# Antibody Fv variants against a TfoX N-terminal domain-containing protein

Target, a TfoX N-terminal domain-containing protein: MAYDEELADRVRALLEDEPGWAEKKMFGRLVFLLDGNMAVGVSGEALMVRLPADEGEDALAEPGARPADMAGRPMKGWLLVDPPGLEKAEDLRRWVGRGAAFARTFPPK

Starting Fv, with each chain numbered sequentially: VH: QVQLVQSGAEVKKPGASVKVSCKAFGYIFDFDLVHWVRQAPGQGLEWVGWIFAEFDVIKYAQKFQGRVTMTRDTSISTAYMELSRLRSDDTAVYYCARDEGEHDEFVIDVWGQGTMVTVSS VL: DIQMTQSPSSVSASVGDRVTIACRASQDISNYLNWYQQRPGKAPQLLIYAADKLQSGVPSRFSGSGSGTDFTLTINSLQPEDFATYYCQQAKDYPLTFGGGTKLEIK

The two are predicted to dock like this:
């Protein structure tokens, strides 16, 4: 598996000034961390985002959003956003902001 | 120093269950796969499955489906493998092992010391 | 399941010798092949990944080659600590499978 480096660069630009940010390659994905907690990632051309369970269910109705999986298994709490949902810079910023906000609710690792 | 430390040896009777623990040190447990691999005395290596701690995603070898359960507790960086309905041919050393995922393939780079499970009547 | 066949099953050699170990996959696994060393009474240790890439900390006398179905592990200038069993393992498809092992004995 591989990830779109242009999308990764756009996400990095949004997060690189956040306290405690980091990135890690993970089984063909690139994942962005805030204080050791996964906030968002890039899988193929899609953005990976973790949201609270109820917010995540509502978010599946938004443009480009779909359930995330790994090896054909659901990644609970995670969704993917395909390029139609990321066309505008403001849309990408909003998704990344939501994932970052949720990541900040966990204790630092 | 990256290290995996496993629970001690177990002796079980046929039909029982065993649960082996595997505690991680020196790396962020949540972001790696933990594989379980066994080795019967004098035999080769057999893959049992893996668990990915952060996503709680699991893959079992088909041979063990229905008898094996892999779990984890990320708060103490510990993975578990439980094997039920034990038979004498389940006698083996059980290893946990890390795959950090920086490659496009499965690469198991750090192994625990192994846990001997003996199943005898 | 992808079967991994190692040859020879055992080999005797002297310190300083060059030893080669073969591994054949039952179907094309590209370069998704790893090599492990297991000393008596110890856990396996990774030597080579992606067929030919040396794991950090492994002596340069170890090398791997091959792709597709045929792979080779080579130990140049055998040392006393290399006395062990060697396993290949395919990482292409589930279940992950290992070769039967090659036991390297000192003459």
């Amino acid at each position: 598996m591989a990830y779109d480096e242009e999308l990764a660069d756009r996400v990095r630009a949004l997060l690189e000034d956040e306290p405690g940010w980091a990135e890690k390659k993970m089984f063909g994905r690139l994942v962005f961390l805030l204080d050791g907690n996964m906030a968002v990632g890039v899988s193929g051309e899609a953005l990976m985002v973790r949201l609270p369970a109820d917010e995540g269910e509502d978010a599946l109705a938004e443009p480009g959003a779909r359930p995330a999986d790994m090896a054909g298994r659901p990644m609970k709490g995670w969704l993917l956003v395909d390029p139609p949902g990321l066309e505008k810079a403001e849309d990408l910023r909003r998704w990344v902001g939501r994932g970052a906000a949720f990541a900040r609710t966990f204790p630092p690792k | 120093q990256v290290q995996l430390v496993q629970s001690g040896a177990e002796v079980k009777k046929p039909g029982a269950s065993v649960k082996v623990s595997c505690k991680a040190f020196g790396y962020i447990f949540d972001f790696d796969l933990v594989h379980w691999v066994r080795q019967a005395p004098g035999q080769g290596l057999e893959w049992v499955g893996w668990i990915f701690a952060e996503f709680d995603v699991i893959k079992y070898a088909q041979k063990f489906q229905g008898r094996v359960t892999m779990t984890r507790d990320t708060s103490i960086s510990t993975a578990y493998m439980e094997l039920s309905r034990l038979r004498s041919d389940d006698t083996a050393v059980y290893y946990c092992a890390r795959d950090e995922g920086e490659h496009d393939e499965f690469v198991i780079d750090v192994w625990g010391q192994g846990t001997m499970v003996t199943v005898s009547s | 399941d992808i079967q991994m066949t190692q040859s020879p099953s055992s080999v005797s050699a002297s310190v300083g010798d060059r030893v080669t170990i073969a591994c054949r996959a039952s179907q094309d696994i590209s370069n998704y092949l790893n090599w492990y060393q297991q000393r008596p009474g110890k856990a396996p240790q990774l030597l080579i990944y992606a067929a030919d890439k040396l794991q950090s900390g492994v002596p340069s006398r170890f090398s791997g080659s091959g792709s597709g179905t045929d792979f080779t592990l080579t130990i140049n200038s055998l040392q006393p600590e290399d006395f062990a069993t060697y396993y290949c393992q395919q990482a292409k498809d589930y279940p992950l499978t290992f070769g039967g092992g090659t036991k390297l004995e000192i003459k």

All structures were predicted, and the binding outcomes were computed from them rather than measured.

## CDR-H3 and the target's methionine-rich patch

In round 1, following heavy-chain Asp104→Lys, the predicted complex was less stable. This CDR-H3 aspartate had only grazed target Met1, yet the variant could not be placed reliably on the target. So faint a contact did not explain the loss, and the starting design remained the parent.

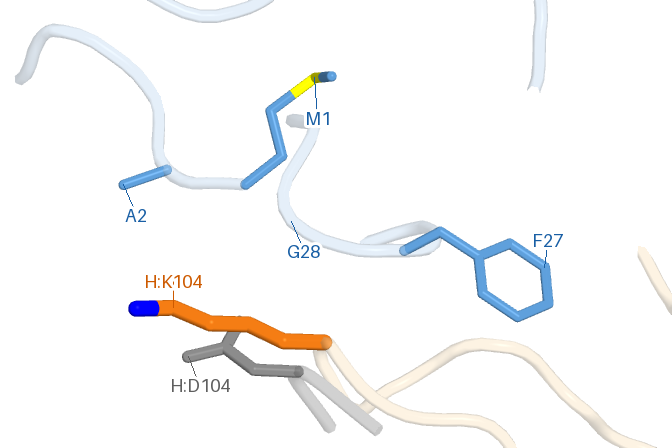
Heavy-chain Asp104→Lys with target Met1, Ala2, Phe27 and Gly28; close-ups show the old side chain in gray, the new one in orange and target residues in blue. Here and below, any dashes link polar atoms that lie close in one sampled model; some don't hold up in repeat predictions, and the text doesn't count them.

In round 2, the Fv bearing heavy-chain Phe55→Tyr was predicted to bind far worse than the parent. This CDR-H2 phenylalanine had nestled among target Met26, Met38, Met70, Met75 and Trp78, whereas the variant had no dependable binding mode. Tyrosine adds only a hydroxyl, which was probably costly to bury in such a nonpolar patch.

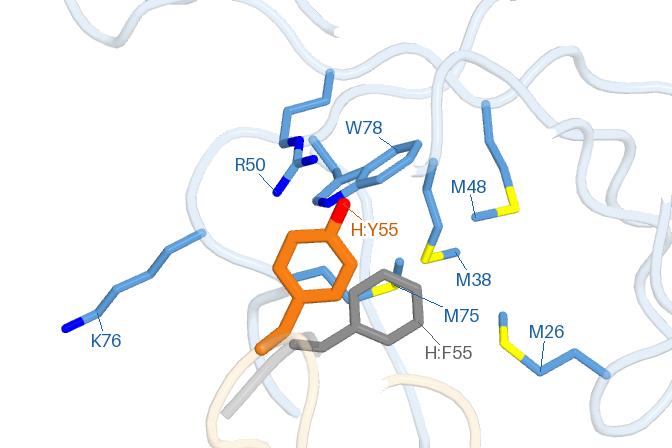
Heavy-chain Phe55→Tyr, overlaid on the parent's pose, with target Met26, Met38, Met48, Met75 and Trp78.

Heavy-chain Glu100→Tyr, in round 3, was expected to leave binding about as it was. The CDR-H3 glutamate had brushed target Lys24, Lys25 and Phe27, while the tyrosine lay against Lys24 and formed a backbone hydrogen bond with it. These contacts brought no evident net benefit, and the change was not kept.

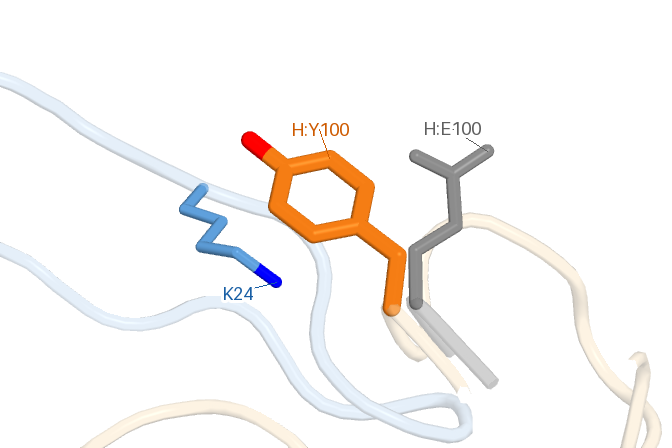
Heavy-chain Glu100→Tyr beside target Lys24.

Relative to the parent, heavy-chain Leu33→Ala with Gly101→Glu in round 4 seemed to disfavor formation of the modelled complex. Both original residues had engaged target Phe27, Leu33 of CDR-H1 through side-chain packing and Gly101 of CDR-H3 through a hydrogen bond between backbones. The variant's placement was uncertain, and either change could have been responsible.

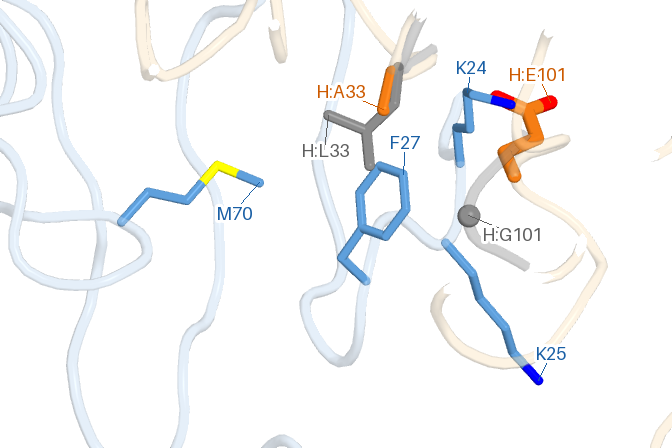
Heavy-chain Leu33→Ala and Gly101→Glu, overlaid on the parent's pose, with target Lys24, Lys25, Phe27 and Met70.

For the heavy-chain Gly101→Phe variant of round 5, predicted binding deteriorated, and no reliable complex emerged. Glycine, being small and flexible, may have let the loop approach closely enough to bond with the backbone of target Phe27. That reading also fitted the result with glutamate in round 4.

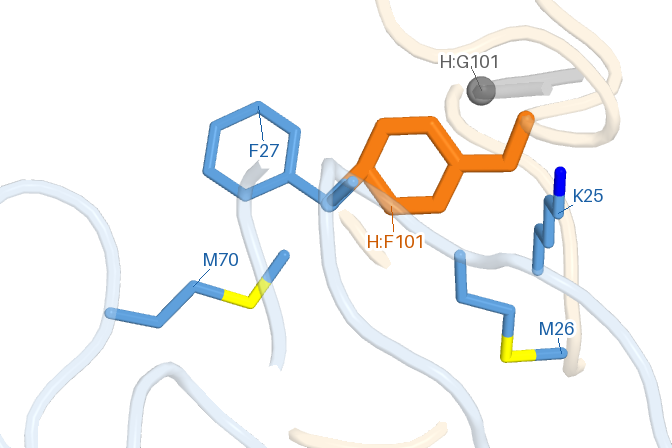
Heavy-chain Gly101→Phe with target Lys25, Met26, Phe27 and Met70.

Following heavy-chain Phe55→Val and Asp104→Val in round 6, the computed complex was less stable and its geometry unresolved. Valine is hydrophobic but was probably too short to fill the methionine-rich patch as Phe55 had. Asp104 had made little contact, although its share in the loss could not be separated.

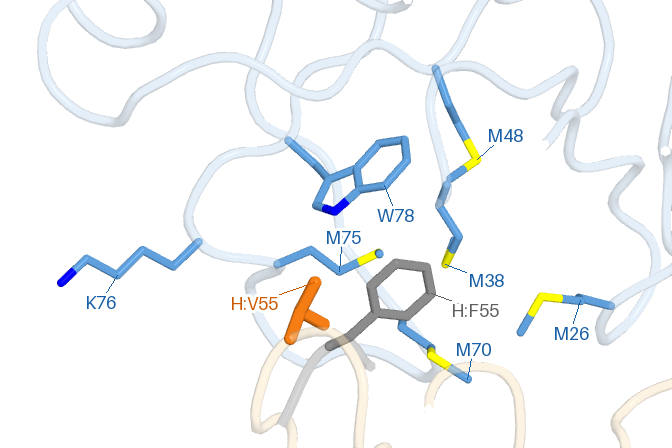
Heavy-chain Phe55→Val with target Met26, Met38, Met70, Met75 and Trp78.

## CDR-H1 and the CDR3 loops

In round 7, the Fv bearing heavy-chain Phe31→Tyr was predicted to bind better than the parent. The CDR-H1 ring kept its contacts with target Lys24, Leu33, Gly36 and Met38 and also reached Met26, which heavy-chain Phe55 no longer packed against. The tyrosine formed hydrogen bonds to the backbone of target Gly36 and Met38, suggesting that a hydroxyl paid off where polar partners were within reach. This variant became the parent.

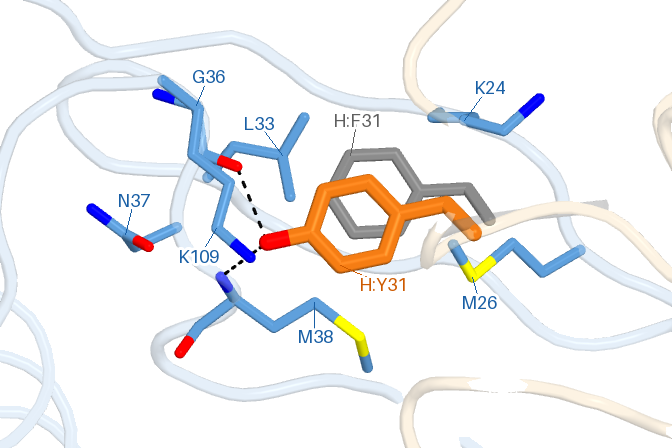
Heavy-chain Phe31→Tyr with target Lys24, Met26, Leu33, Gly36 and Met38.

Light-chain Ala91→Val, in round 8, was expected to leave binding essentially unchanged. Neither residue at this CDR-L3 position made lasting contact with the target, and alanine was retained.

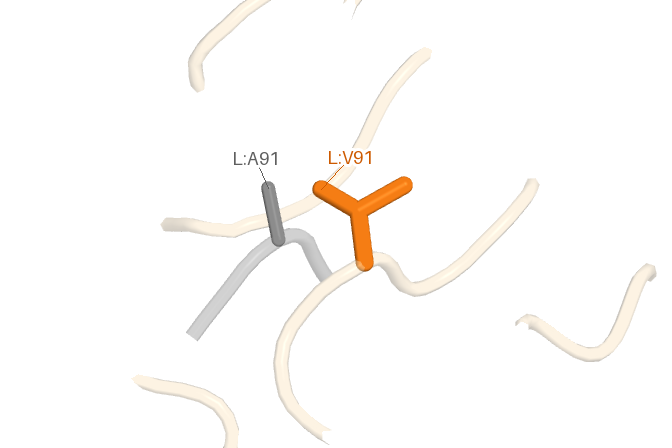
Light-chain Ala91→Val, with no target residue near enough to be drawn.

Relative to the parent, heavy-chain Asp99→Glu in round 9 seemed to leave predicted complex formation unaffected. The longer CDR-H3 side chain turned a glancing contact with target Phe27 into packing, and heavy-chain Glu102 met target Lys24. However, heavy-chain Tyr31 lost its hydrogen bond to target Met38, and heavy-chain Asp32 lost its salt bridge to Lys24. Gains and losses may have cancelled, and the change was dropped.

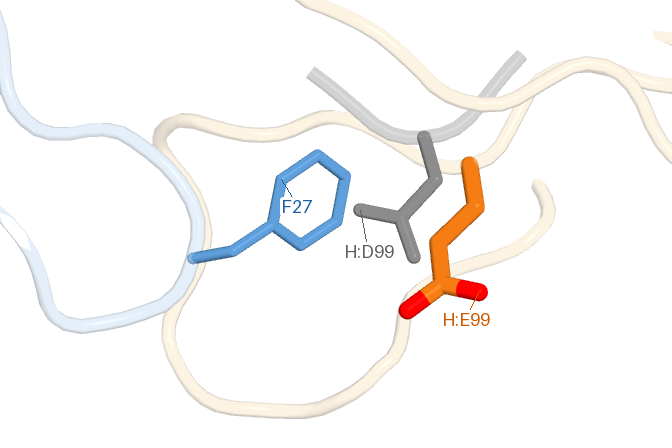
Heavy-chain Asp99→Glu beside target Phe27.

For the heavy-chain Val107→Thr variant of round 10, computed binding stayed about the same. This CDR-H3 position had no consistent target contact with either side chain, and the parent was kept.

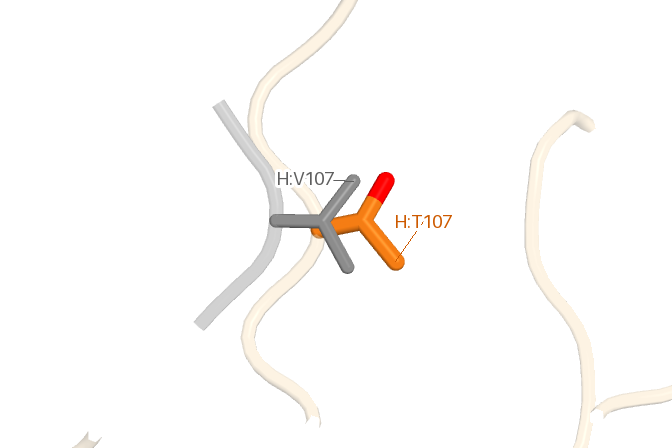
Heavy-chain Val107→Thr, with no target residue close enough to appear.

Following heavy-chain Leu33→Ile and Asp99→Asn in round 11, the predicted complex was more stable. Isoleucine rested against target Phe27 as leucine had, and asparagine skimmed that residue as aspartate had, so the contacts did not explain the gain. A better-fitting branch or the removal of a charge near the ring could have helped. Both changes were carried forward.

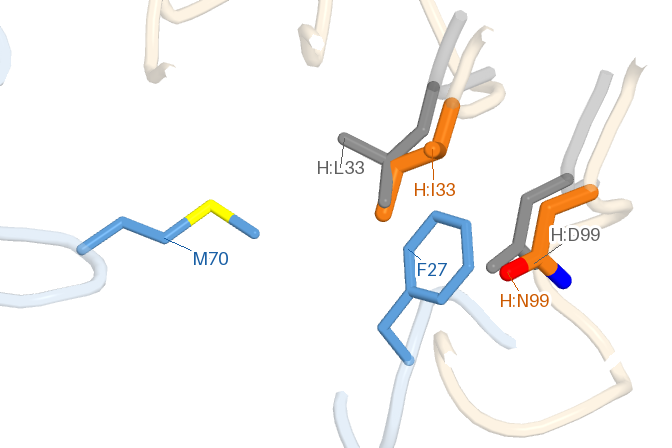
Heavy-chain Leu33→Ile and Asp99→Asn with target Phe27 and Met70.

In round 12, the Fv bearing heavy-chain Asp32→His and Asp104→Lys was predicted to bind better than the parent. In that parent, both aspartates had only lightly touched target Phe27. His32 made no persistent contact, while Lys104 packed against Phe27 despite lying near the like charge of target Arg29. Heavy-chain Glu102 gained backbone-to-backbone hydrogen bonds with target Phe27 and Gly28, and heavy-chain Glu54 reached target Met26.

Asp104→Lys alone had been unfavorable in round 1, so either its effect depended on the surrounding changes or His32 outweighed it. The pair passed into the parent together.

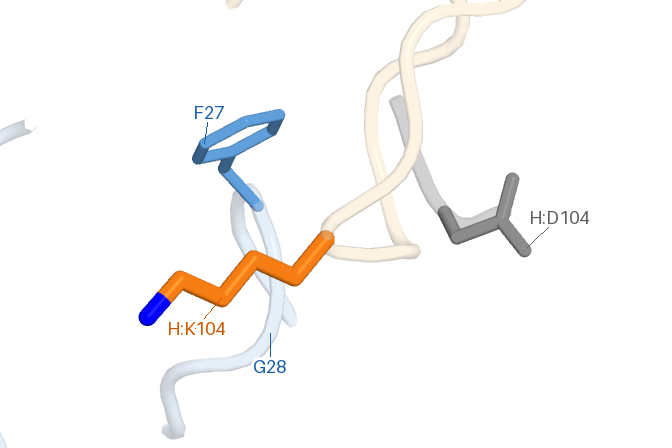
Heavy-chain Asp104→Lys with target Phe27 and Gly28.

## CDR-H2 and the target's Phe27 loop

Heavy-chain Tyr31→Glu with Val57→Tyr, in round 13, was expected to weaken binding greatly, and the variant had no trustworthy placement. Tyr31 had lain against target Lys24, Met26 and Leu33 and bonded to the Gly36 backbone, while Val57 of CDR-H2 had fitted against target Met70, Arg73 and Met75. Removing a ring from one site or crowding one into the other could each have done the damage.

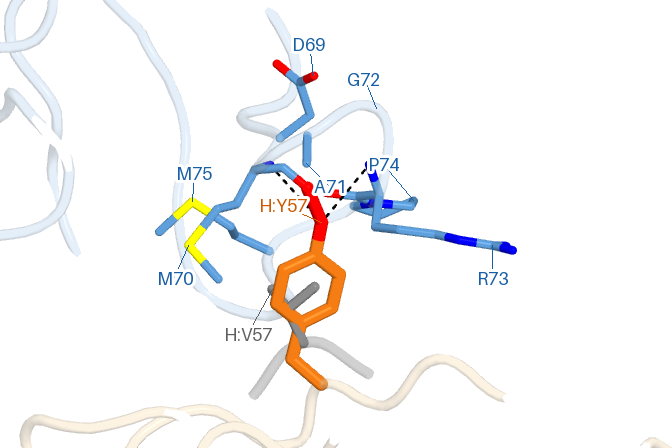
Heavy-chain Val57→Tyr with the target segment from Asp69 to Met75.

Relative to the parent, heavy-chain Phe55→Trp in round 14 seemed to disfavor formation of the modelled complex. Tryptophan touched the same target residues as phenylalanine, which by then included Arg29 and Met48, but neighboring contacts shifted. Heavy-chain Phe52 and Glu54 lost target Met26, and heavy-chain Glu102 lost its backbone bond to Phe27. New contacts with target Met38 and a salt bridge to Arg50 apparently did not compensate, suggesting that the larger ring disturbed the surrounding fit.

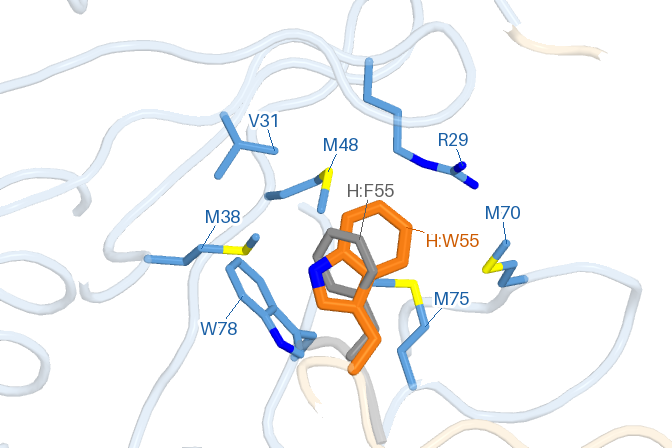
Heavy-chain Phe55→Trp with target Arg29, Met38, Met48, Met70, Met75 and Trp78.

For the heavy-chain Ile33→Ala variant of round 15, predicted binding deteriorated. Alanine scarcely reached target Phe27, against which isoleucine had packed, and CDR-H2 lost contacts with target Met26 and Arg29 while gaining contact with Met38. Heavy-chain Asn99 now packed against Phe27 but appeared to be a poor substitute for a sizeable aliphatic side chain.

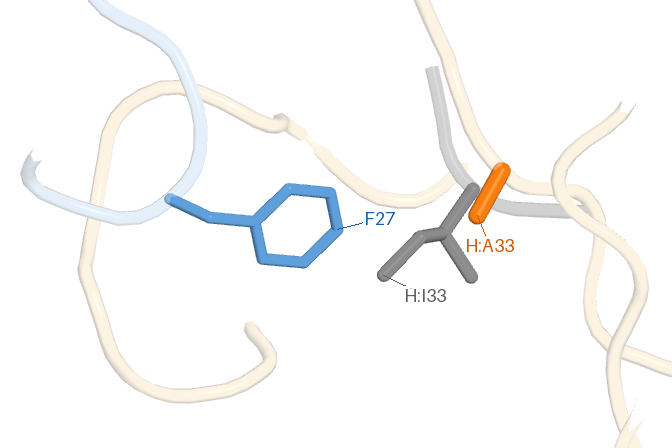
Heavy-chain Ile33→Ala beside target Phe27.

Following heavy-chain Phe55→Met and Glu102→Met in round 16, the computed complex was far less stable and had no well-defined arrangement. Phe55 had occupied the methionine-rich patch, and Glu102 had lain along target Lys25 while bonding to the Phe27 and Gly28 backbone. The loss of a rigid ring, of a negative charge beside Lys25, or of both could have accounted for the drop.

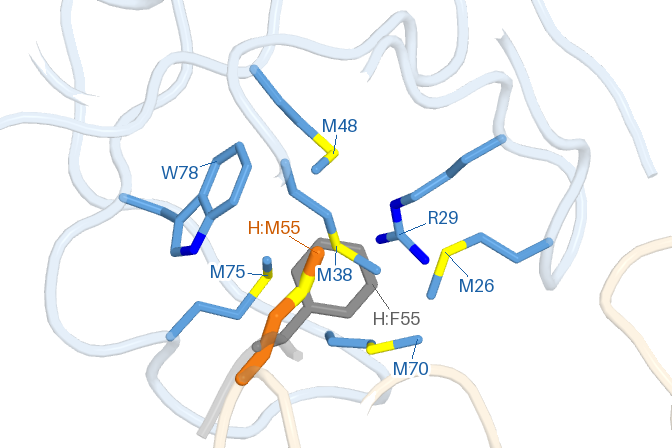
Heavy-chain Phe55→Met with target Met26, Met38, Met48, Met70, Met75 and Trp78.

In round 17, the Fv bearing heavy-chain Ile33→Leu and Glu102→Arg was predicted to bind far worse than the parent. Leucine still packed against target Phe27, but arginine only skirted target Lys25 through Gly28, without the backbone bonds that glutamate had made. Heavy-chain Phe52, Glu54 and Phe55 all lost their packing against target Met26. Repulsion between the arginine and Lys25 was a plausible cause, although that change was not tested alone.

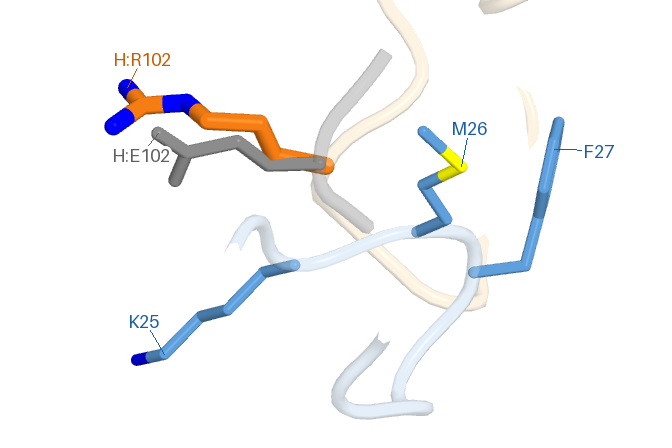
Heavy-chain Glu102→Arg with target Lys25, Met26 and Phe27.

Heavy-chain Glu54→Ile, in round 18, was expected to improve binding. This CDR-H2 position gave up contact with target Met26 and a salt bridge to Lys109, and packed against Trp78 instead. Heavy-chain Tyr31 regained its packing and hydrogen bond with target Met38, while heavy-chain Phe55 lost contacts with target Arg29, Met38 and Met70. A nonpolar side chain may have suited the edge of the hydrophobic patch better than a carboxylate, and the change was kept.

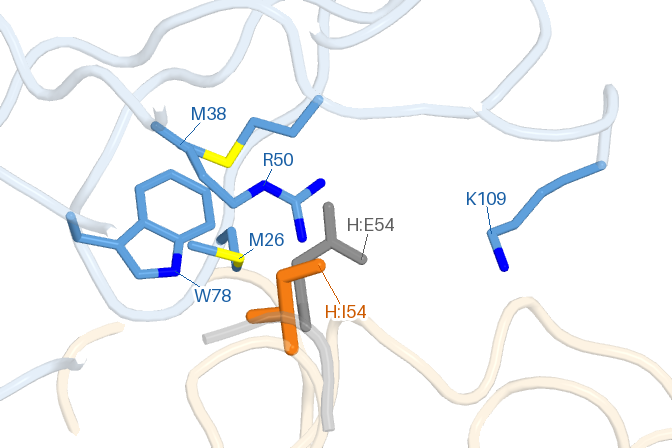
Heavy-chain Glu54→Ile with target Met26, Met38, Arg50, Trp78 and Lys109.

## The whole interface

The round 18 variant was the best of the series and was predicted to bind far better than the starting Fv. It carried heavy-chain Phe31→Tyr, Asp32→His, Leu33→Ile, Glu54→Ile, Asp99→Asn and Asp104→Lys, and its interface was modelled with confidence.

Final Fv: VH: QVQLVQSGAEVKKPGASVKVSCKAFGYIFDYHIVHWVRQAPGQGLEWVGWIFAIFDVIKYAQKFQGRVTMTRDTSISTAYMELSRLRSDDTAVYYCARNEGEHKEFVIDVWGQGTMVTVSS VL: DIQMTQSPSSVSASVGDRVTIACRASQDISNYLNWYQQRPGKAPQLLIYAADKLQSGVPSRFSGSGSGTDFTLTINSLQPEDFATYYCQQAKDYPLTFGGGTKLEIK

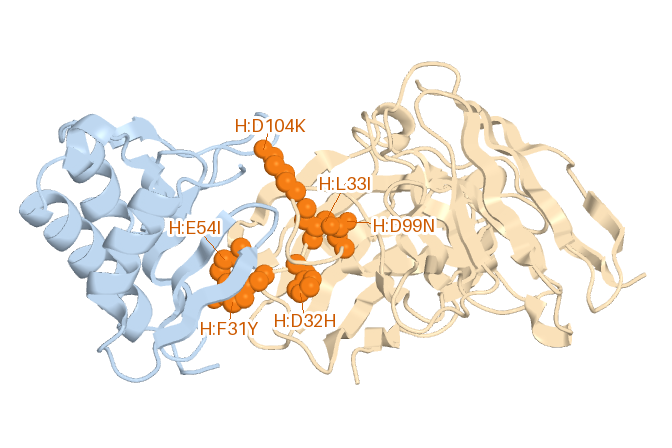
The final complex, with the target in pale blue, the Fv in pale orange and side chains that differ from the start as orange spheres.

The predictions favored a heavy chain that covered the target's methionine-rich patch with closely fitting nonpolar side chains. Phenylalanine was preferred at heavy-chain position 55, supported by Trp50, Phe52, Val57 and an isoleucine at 54. At heavy-chain position 31 they favored tyrosine, which combined ring packing with hydrogen bonds to the target backbone. The adjacent Asp30, never varied, formed a salt bridge with target Lys109.

Around target Phe27, the favored design supplied packing from heavy-chain Ile33, Lys104 and Phe106, with backbone hydrogen bonds from a glycine at 101 and a glutamate at 102. The gains with heavy-chain Ile33 and Asn99, and with His32 and Lys104, were seen only as pairs.

The predictions argued against tyrosine or tryptophan at heavy-chain position 55, alanine at 33 and a bulky residue at 101. With less certainty, because the changes came in pairs, they also disfavored valine or methionine at 55, glutamate at 31, tyrosine at 57, and arginine or methionine at 102. Conservative changes at positions that did not reach the target made little predicted difference.